# Refining a minibinder against a HEAT repeat protein

The target is a HEAT repeat domain-containing protein from *Hydrogenovibrio*, or possibly one domain of it.

Target sequence: MNLESTLNTWNGHPDDLKSIYRQFKIQPDFVMQLLPLLKQKQQRGASELLKIYLGNQGQLPEGSTISILKSLCVTQSWQTQENLLACLPFLHPYPKQQQAALVHFIHNALHSSHKSVSVLAEQAVAEYEQDFPDQPFSQFLSEEEKAMDDVADQKSNASQQMTASLF

Starting binder: SIIMTDIRLLILFLRQMEEDGDMTEEQKKIFNELKKKFQKLKKKYKKGDSEEIQKELEELNKELQELAKEIVRQN

Modelled complex:
Amino acid sequence: MNLESTLNTWNGHPDDLKSIYRQFKIQPDFVMQLLPLLKQKQQRGASELLKIYLGNQGQLPEGSTISILKSLCVTQSWQTQENLLACLPFLHPYPKQQQAALVHFIHNALHSSHKSVSVLAEQAVAEYEQDFPDQPFSQFLSEEEKAMDDVADQKSNASQQMTASLF
Amino acid sequence: SIIMTDIRLLILFLRQMEEDGDMTEEQKKIFNELKKKFQKLKKKYKKGDSEEIQKELEELNKELQELAKEIVRQN
């Protein structure tokens, strides 16, 4: 039985997930089985397995960081958000092409009603700014807002109110 | 607003996916329609926020997320 099928039957208990980790971590394609599941309904379990793997000094194959960062925009549970936020420090350097995905994810996490998520999101801002010092988090948000307004309308000072709402 | 910022960032992400060649022609058409819908809702929002406009923005955000999910899972 592959990792996907096993996670489909996972009952949500942490002890069973640890058993799944021990079973699959020894397989040479463990990460390659795991990464697609971050994009699907198994993402809660898959993100926790990824967190355990990285916390145990697991190595990522080439291209894994891009795949993980592409998955950020489709996370829909606070548990998946929490797990992937905990993974971010292991994913440096962040590719430029994934900058928008990272900002979108951190923005959502900063506004989470779950304190564990919003606290990790504040730490994730620092991780982001380590790799994008020329476009710090708040500057990226304000430049994105201005660029979007320029496309739709001739620019005016109307965006000042919207800029204040981002912070 | 939080929802307006979320929609803008998601559109920027989807634009990056389009530039990277990750969208089919059908997905490009859907994305263009959703961007036009956002422009109309943004104009209504500037004239006055309402519960109806807020609900429409939430539905637009969901449509953009479903498009992003489809593209991400295919690539």

All structures and binding effects here are model predictions, so experiments might show something different.

## Round 1

Predicted binding after p.Gln39Lys + p.Lys69Gln is on par with that of the starting design. Binder position 39, in helix 2, makes no steady target contact with either side chain. In helix 3, Gln69 rests against target Val74 as the lysine does, suggesting that this contact needs no charge. Neither substitution is kept.

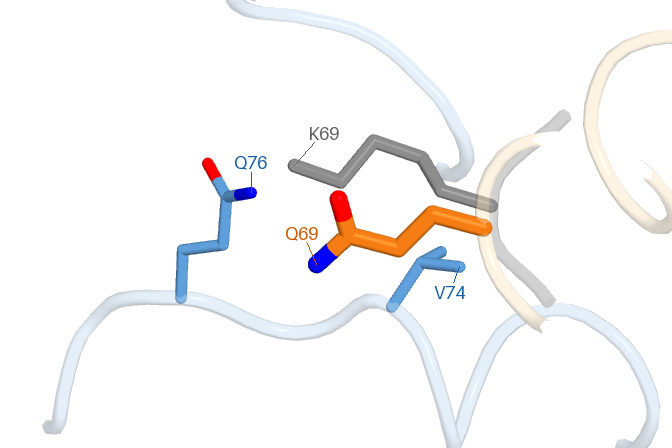
p.Lys69Gln beside target Val74 and Gln76, with the old side chain gray, the new one orange and target residues blue. Throughout, dashed lines are the polar contacts of just the one model drawn; only those that persist from model to model count as bonds in the text.

## Round 2

Modelled with the target, the p.Asp22Thr variant is seemingly a much weaker binder. Asp22, in a binder loop, forms a salt bridge with target Lys70, whereas the neutral threonine finds no steady partner. A new contact between binder Leu12 and target Leu166 apparently cannot make up for the lost charge pair, and Asp22 stays.

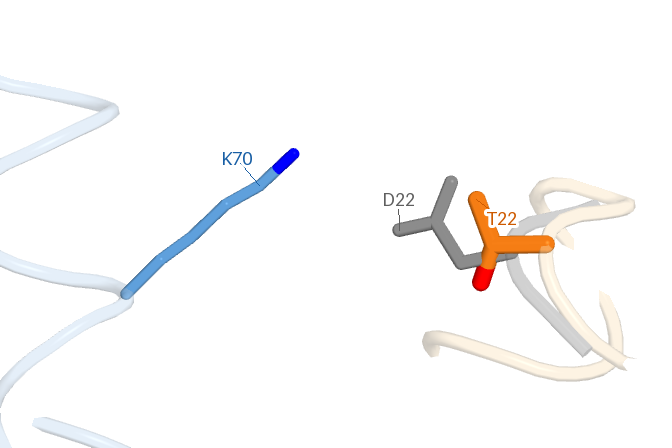
p.Asp22Thr with target Lys70.

## Round 3

In the model, p.Lys42Arg + p.Glu66Met seems inconsequential for binding. Arginine preserves the positive charge at binder position 42 in helix 2, and with it the salt bridge to target Asp149. Position 66, in helix 3, has no lasting target contact before or after. The pair is set aside.

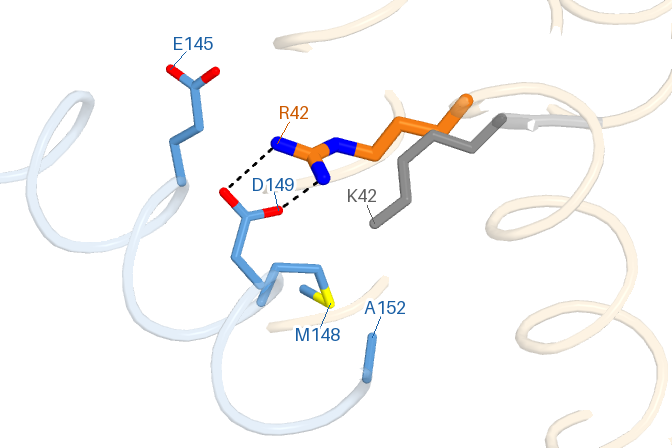
p.Lys42Arg with target Glu145, Met148, Asp149 and Ala152.

## Round 4

Carrying p.Thr24Asn, the binder is expected to bind much like the best design so far. Neither side chain at this loop position engages the target steadily. A salt bridge appears between binder Arg8 and target Glu145 without evident benefit, and Thr24 is retained.

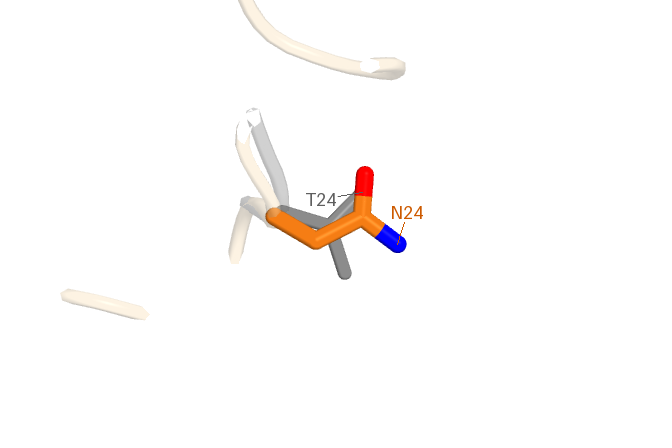
p.Thr24Asn, with no target residue near enough to draw.

## Round 5

The substitution p.Asp6Ser gives a better predicted binder. In binder helix 1, serine hydrogen-bonds to target His104 and Asn108 just as aspartate does, and the backbone of binder Ile2 gains a hydrogen bond to target His107. A small, neutral side chain may let the helix settle more closely while avoiding the cost of stripping water from a charge. This becomes the best design so far.

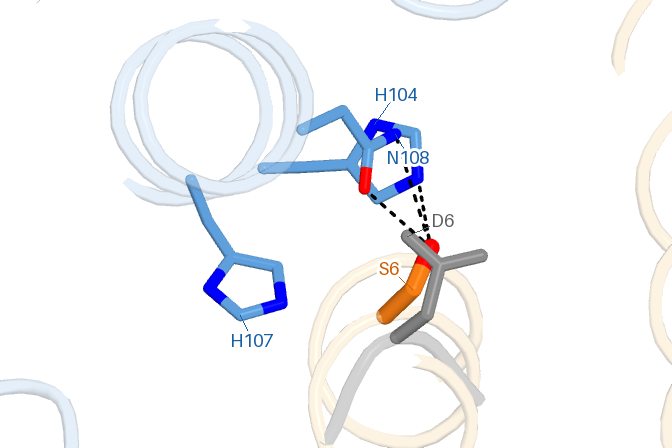
p.Asp6Ser with target His104, His107 and Asn108.

## Round 6

With p.Ser6His + p.Glu19Ile, the binder is predicted to bind the target less readily. His6 gives up serine's hydrogen bonds to target His104 and Asn108, instead bonding to His107 and lying against His107 and Asn108. Further along helix 1, Ile19 loses glutamate's faint contact with target Phe167. Binder Ile2 also loses its backbone bond, and binder Val72 its contact with target Lys70. Crowding at position 6 is plausible, but the substitutions are not tested separately. Both are dropped.

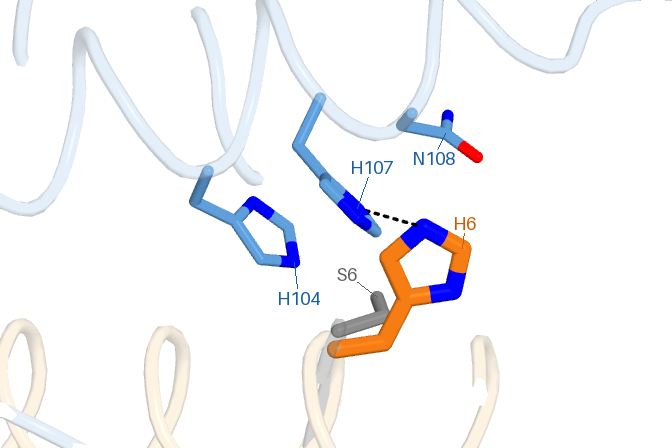
p.Ser6His with target His104, His107 and Asn108.

## Round 7

Computed binding after p.Leu10Gln + p.Gln39Asn matches that of the best design so far. Gln10, in binder helix 1, leans on target His104 as leucine does, and position 39 still has no steady partner. The binder shifts, and its Arg8 trades contact with target Glu145 for a hydrogen bond to the Phe140 backbone. The Ile2 and Ser6 bonds to target His107 and His104, respectively, disappear, so neither seems indispensable. The pair is not kept.

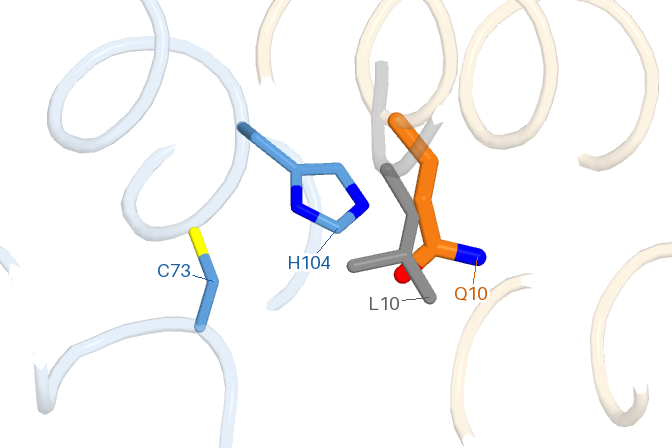
p.Leu10Gln with target Cys73 and His104.

## Round 8

The p.Ile2Pro + p.Gln16Glu variant is modelled as a far weaker binder. Pro2 still touches target His111 but lacks isoleucine's backbone bond to His107. Glu16 grazes target Gln97, as glutamine does, and also Ala100. The binder moves, and its Val72 leaves target Lys70. Proline has a rigid ring and no amide hydrogen, so it may distort the start of helix 1, although this round cannot apportion blame. Both substitutions are discarded.

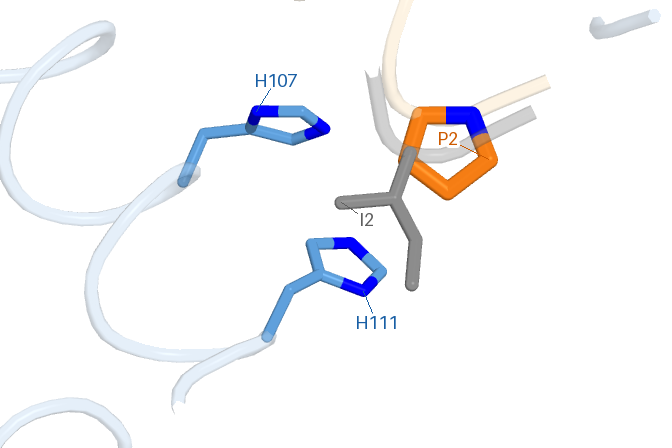
p.Ile2Pro with target His107 and His111.

## Round 9

Placed in the best design so far, p.Arg8Met + p.Phe38Tyr appears favorable to predicted binding. Met8, in binder helix 1, keeps arginine's contacts with target Glu145 and Met148 and adds Glu144. From helix 2, Tyr38 reaches target Met148, which phenylalanine does not steadily touch. Better packing around that methionine may outweigh the contacts that binder Leu12 and Val72 lose with target Ala100 and Lys70, respectively. Neither substitution can be credited alone, and both are carried forward.

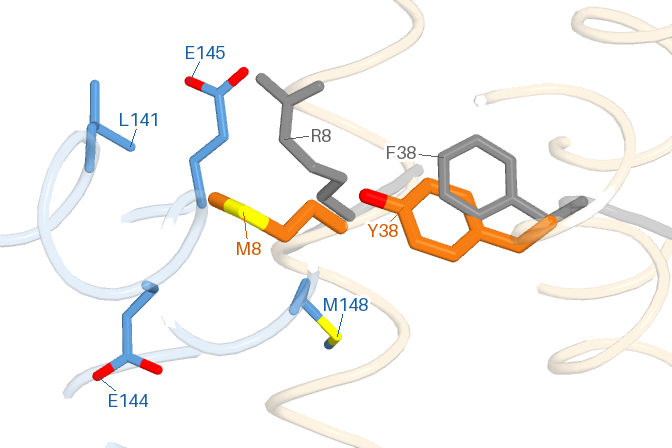
p.Arg8Met + p.Phe38Tyr with target Leu141, Glu144, Glu145 and Met148.

## Round 10

Carrying p.Phe13Ala, the binder is predicted to be stronger than the best design so far. The phenylalanine in helix 1 lies against target Cys73 and Ala101, while alanine touches only Ala101. Binder Ser6 also loses its bond to target His104. These losses do not explain the gain, though the ring may be too bulky for this site. Ala13 is adopted.

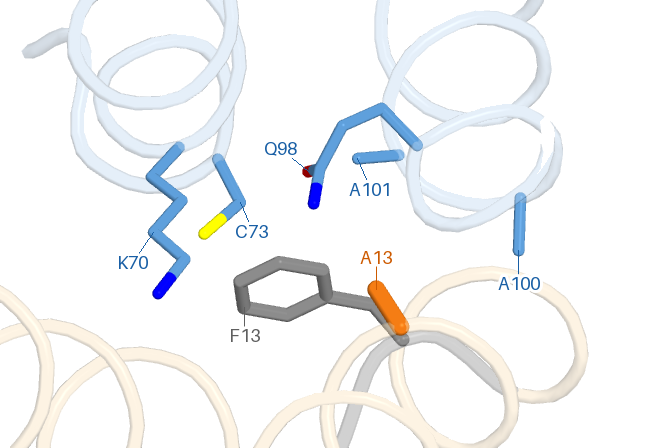
p.Phe13Ala with target Lys70, Cys73, Ala100 and Ala101.

## Round 11

Alone, p.Gln16Glu brings no real change in predicted binding. Binder Gln16 simply rests on target Gln97. Glu16 touches Gln97, Gln98 and Ala100, bonds to Gln97 through its own backbone, and hydrogen-bonds to the backbone of target Gln99, Ala100 and Ala101. Binder Glu19 gains a bond to target Gln97, and binder Asp20 pairs with target Lys70 and Gln98. The cost of dehydrating these polar groups may cancel their benefit. The result points toward proline as the problem in round 8, although the background has since changed. Gln16 stays.

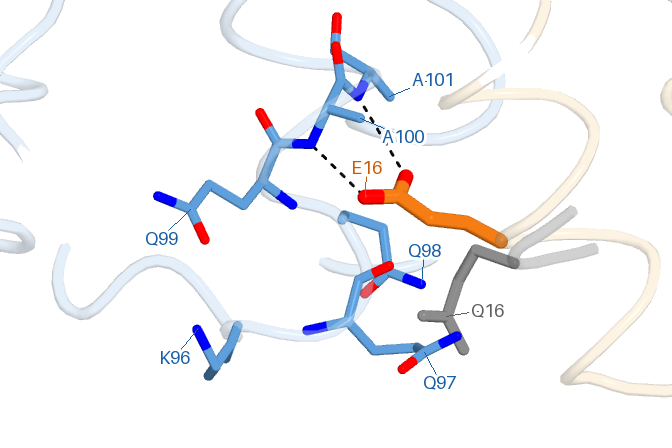
p.Gln16Glu with target Gln97, Gln98, Gln99, Ala100 and Ala101.

## Round 12

With p.Leu9Asp, the binder is expected to bind far less readily. Leu9, in helix 1, nestles among target Val103, His104, His107, Phe140 and Leu141. With aspartate the model cannot place the binder reliably, so the new contacts are unknown. Burying a charge in this largely hydrophobic pocket is the likely difficulty, and Leu9 is retained.

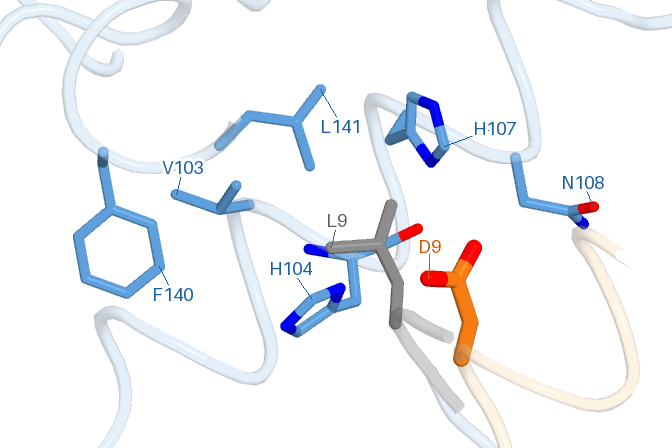
p.Leu9Asp with target Val103, His104, His107, Phe140 and Leu141.

## Round 13

Predicted binding after p.Lys69Tyr is level with that of the best design so far. Binder Lys69 now only brushes target Val74 and Gln76. Tyrosine sits more firmly on Val74, but binder Arg73 loses contact with target Lys39. The substitution is not kept.

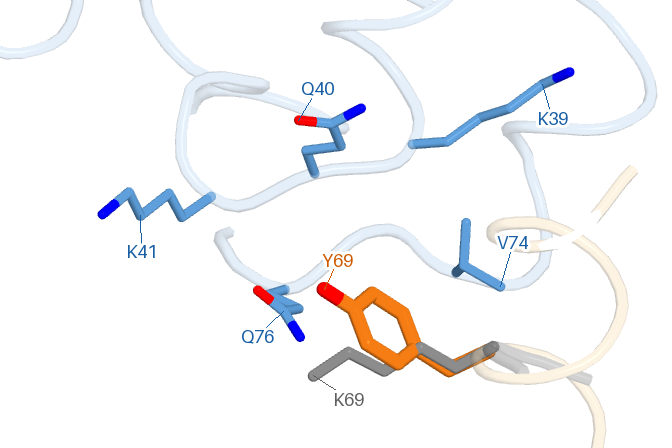
p.Lys69Tyr with target Lys39, Val74 and Gln76.

## Round 14

In the modelled complex, the p.Ile2Val + p.Lys46Gln variant seems no different as a binder. Val2 preserves both the backbone bond to target His107 and the contact with His111. In binder helix 2, Gln46 replaces lysine's salt bridge to target Asp149 with a hydrogen bond, perhaps enough with binder Lys42 also available as a partner. Binder Leu12 loses touch with target Met148. Neither substitution is adopted.

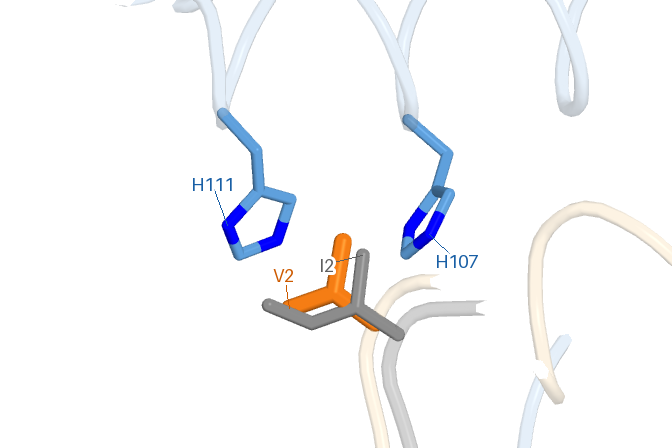
p.Ile2Val with target His107 and His111.

## Round 15

In the best design so far, p.Lys69Val looks inconsequential for computed binding. Valine settles against target Val74, where binder Lys69 only skims Val74 and Gln76. This hydrophobic contact is probably too peripheral to matter, and lysine stays.

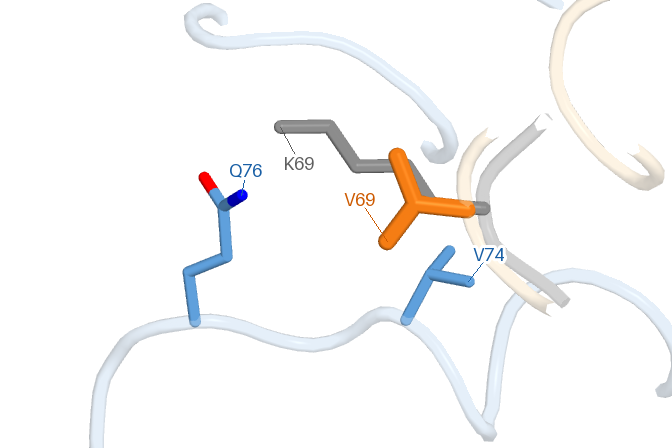
p.Lys69Val with target Val74 and Gln76.

## Round 16

Carrying p.Lys69Arg, the binder is probably no stronger or weaker, according to the model. Arginine keeps lysine's charge and its glancing contact with target Val74 and Gln76. The substitution is not carried forward.

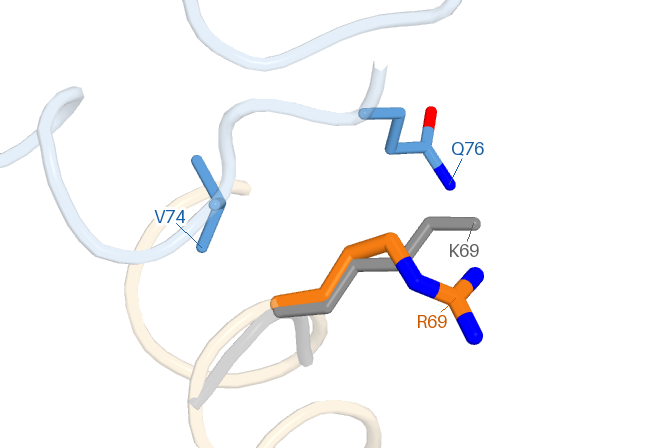
p.Lys69Arg with target Val74 and Gln76.

## What the target wants from a binder

The best design overall is that of round 10, carrying p.Asp6Ser + p.Arg8Met + p.Phe13Ala + p.Phe38Tyr. It is predicted to bind far better than the starting design, with a confidently modelled interface.

Final binder: SIIMTSIMLLILALRQMEEDGDMTEEQKKIFNELKKKYQKLKKKYKKGDSEEIQKELEELNKELQELAKEIVRQN

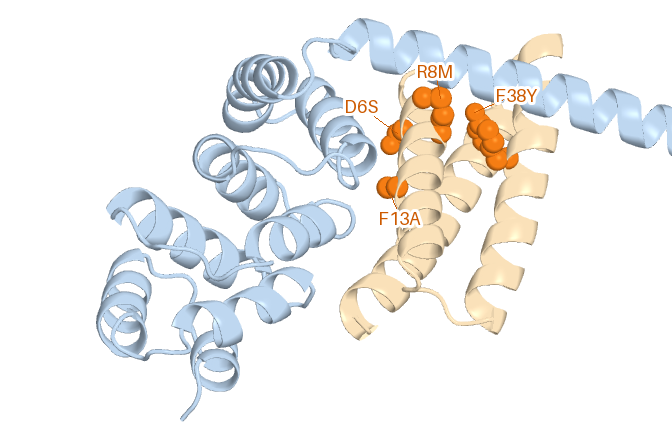
The final complex, with the target pale blue, the binder pale orange and side chains that differ from the start as orange spheres.

The predictions favor an interface built on binder helix 1, with hydrophobic Leu9 in the pocket formed by target Val103, His104, His107, Phe140 and Leu141. Small side chains suit binder position 6, where serine bonds to target Asn108, and position 13, where alanine meets target Ala101. Binder Met8 and Tyr38 are favored as a pair near target Met148, although the tyrosine's contact does not persist in the final model. Binder Ile11 and Leu12 also cover Met148 but are never varied.

Beyond helix 1, the predictions favor an acidic binder residue at position 22, facing target Lys70. Lysine or arginine serves at position 42, opposite target Asp149. Binder Val72 and Arg73, also untested, rest on target Lys39. Position 69 accepts every side chain tried, and positions 24, 39 and 66 appear to matter little.

The models disfavor aspartate at binder position 9 and removing the charge at 22, and less certainly proline at 2 and a bulky residue at 6. Extra polar contacts around position 16 bring no predicted gain, so fit seems a better guide than the abundance of contacts.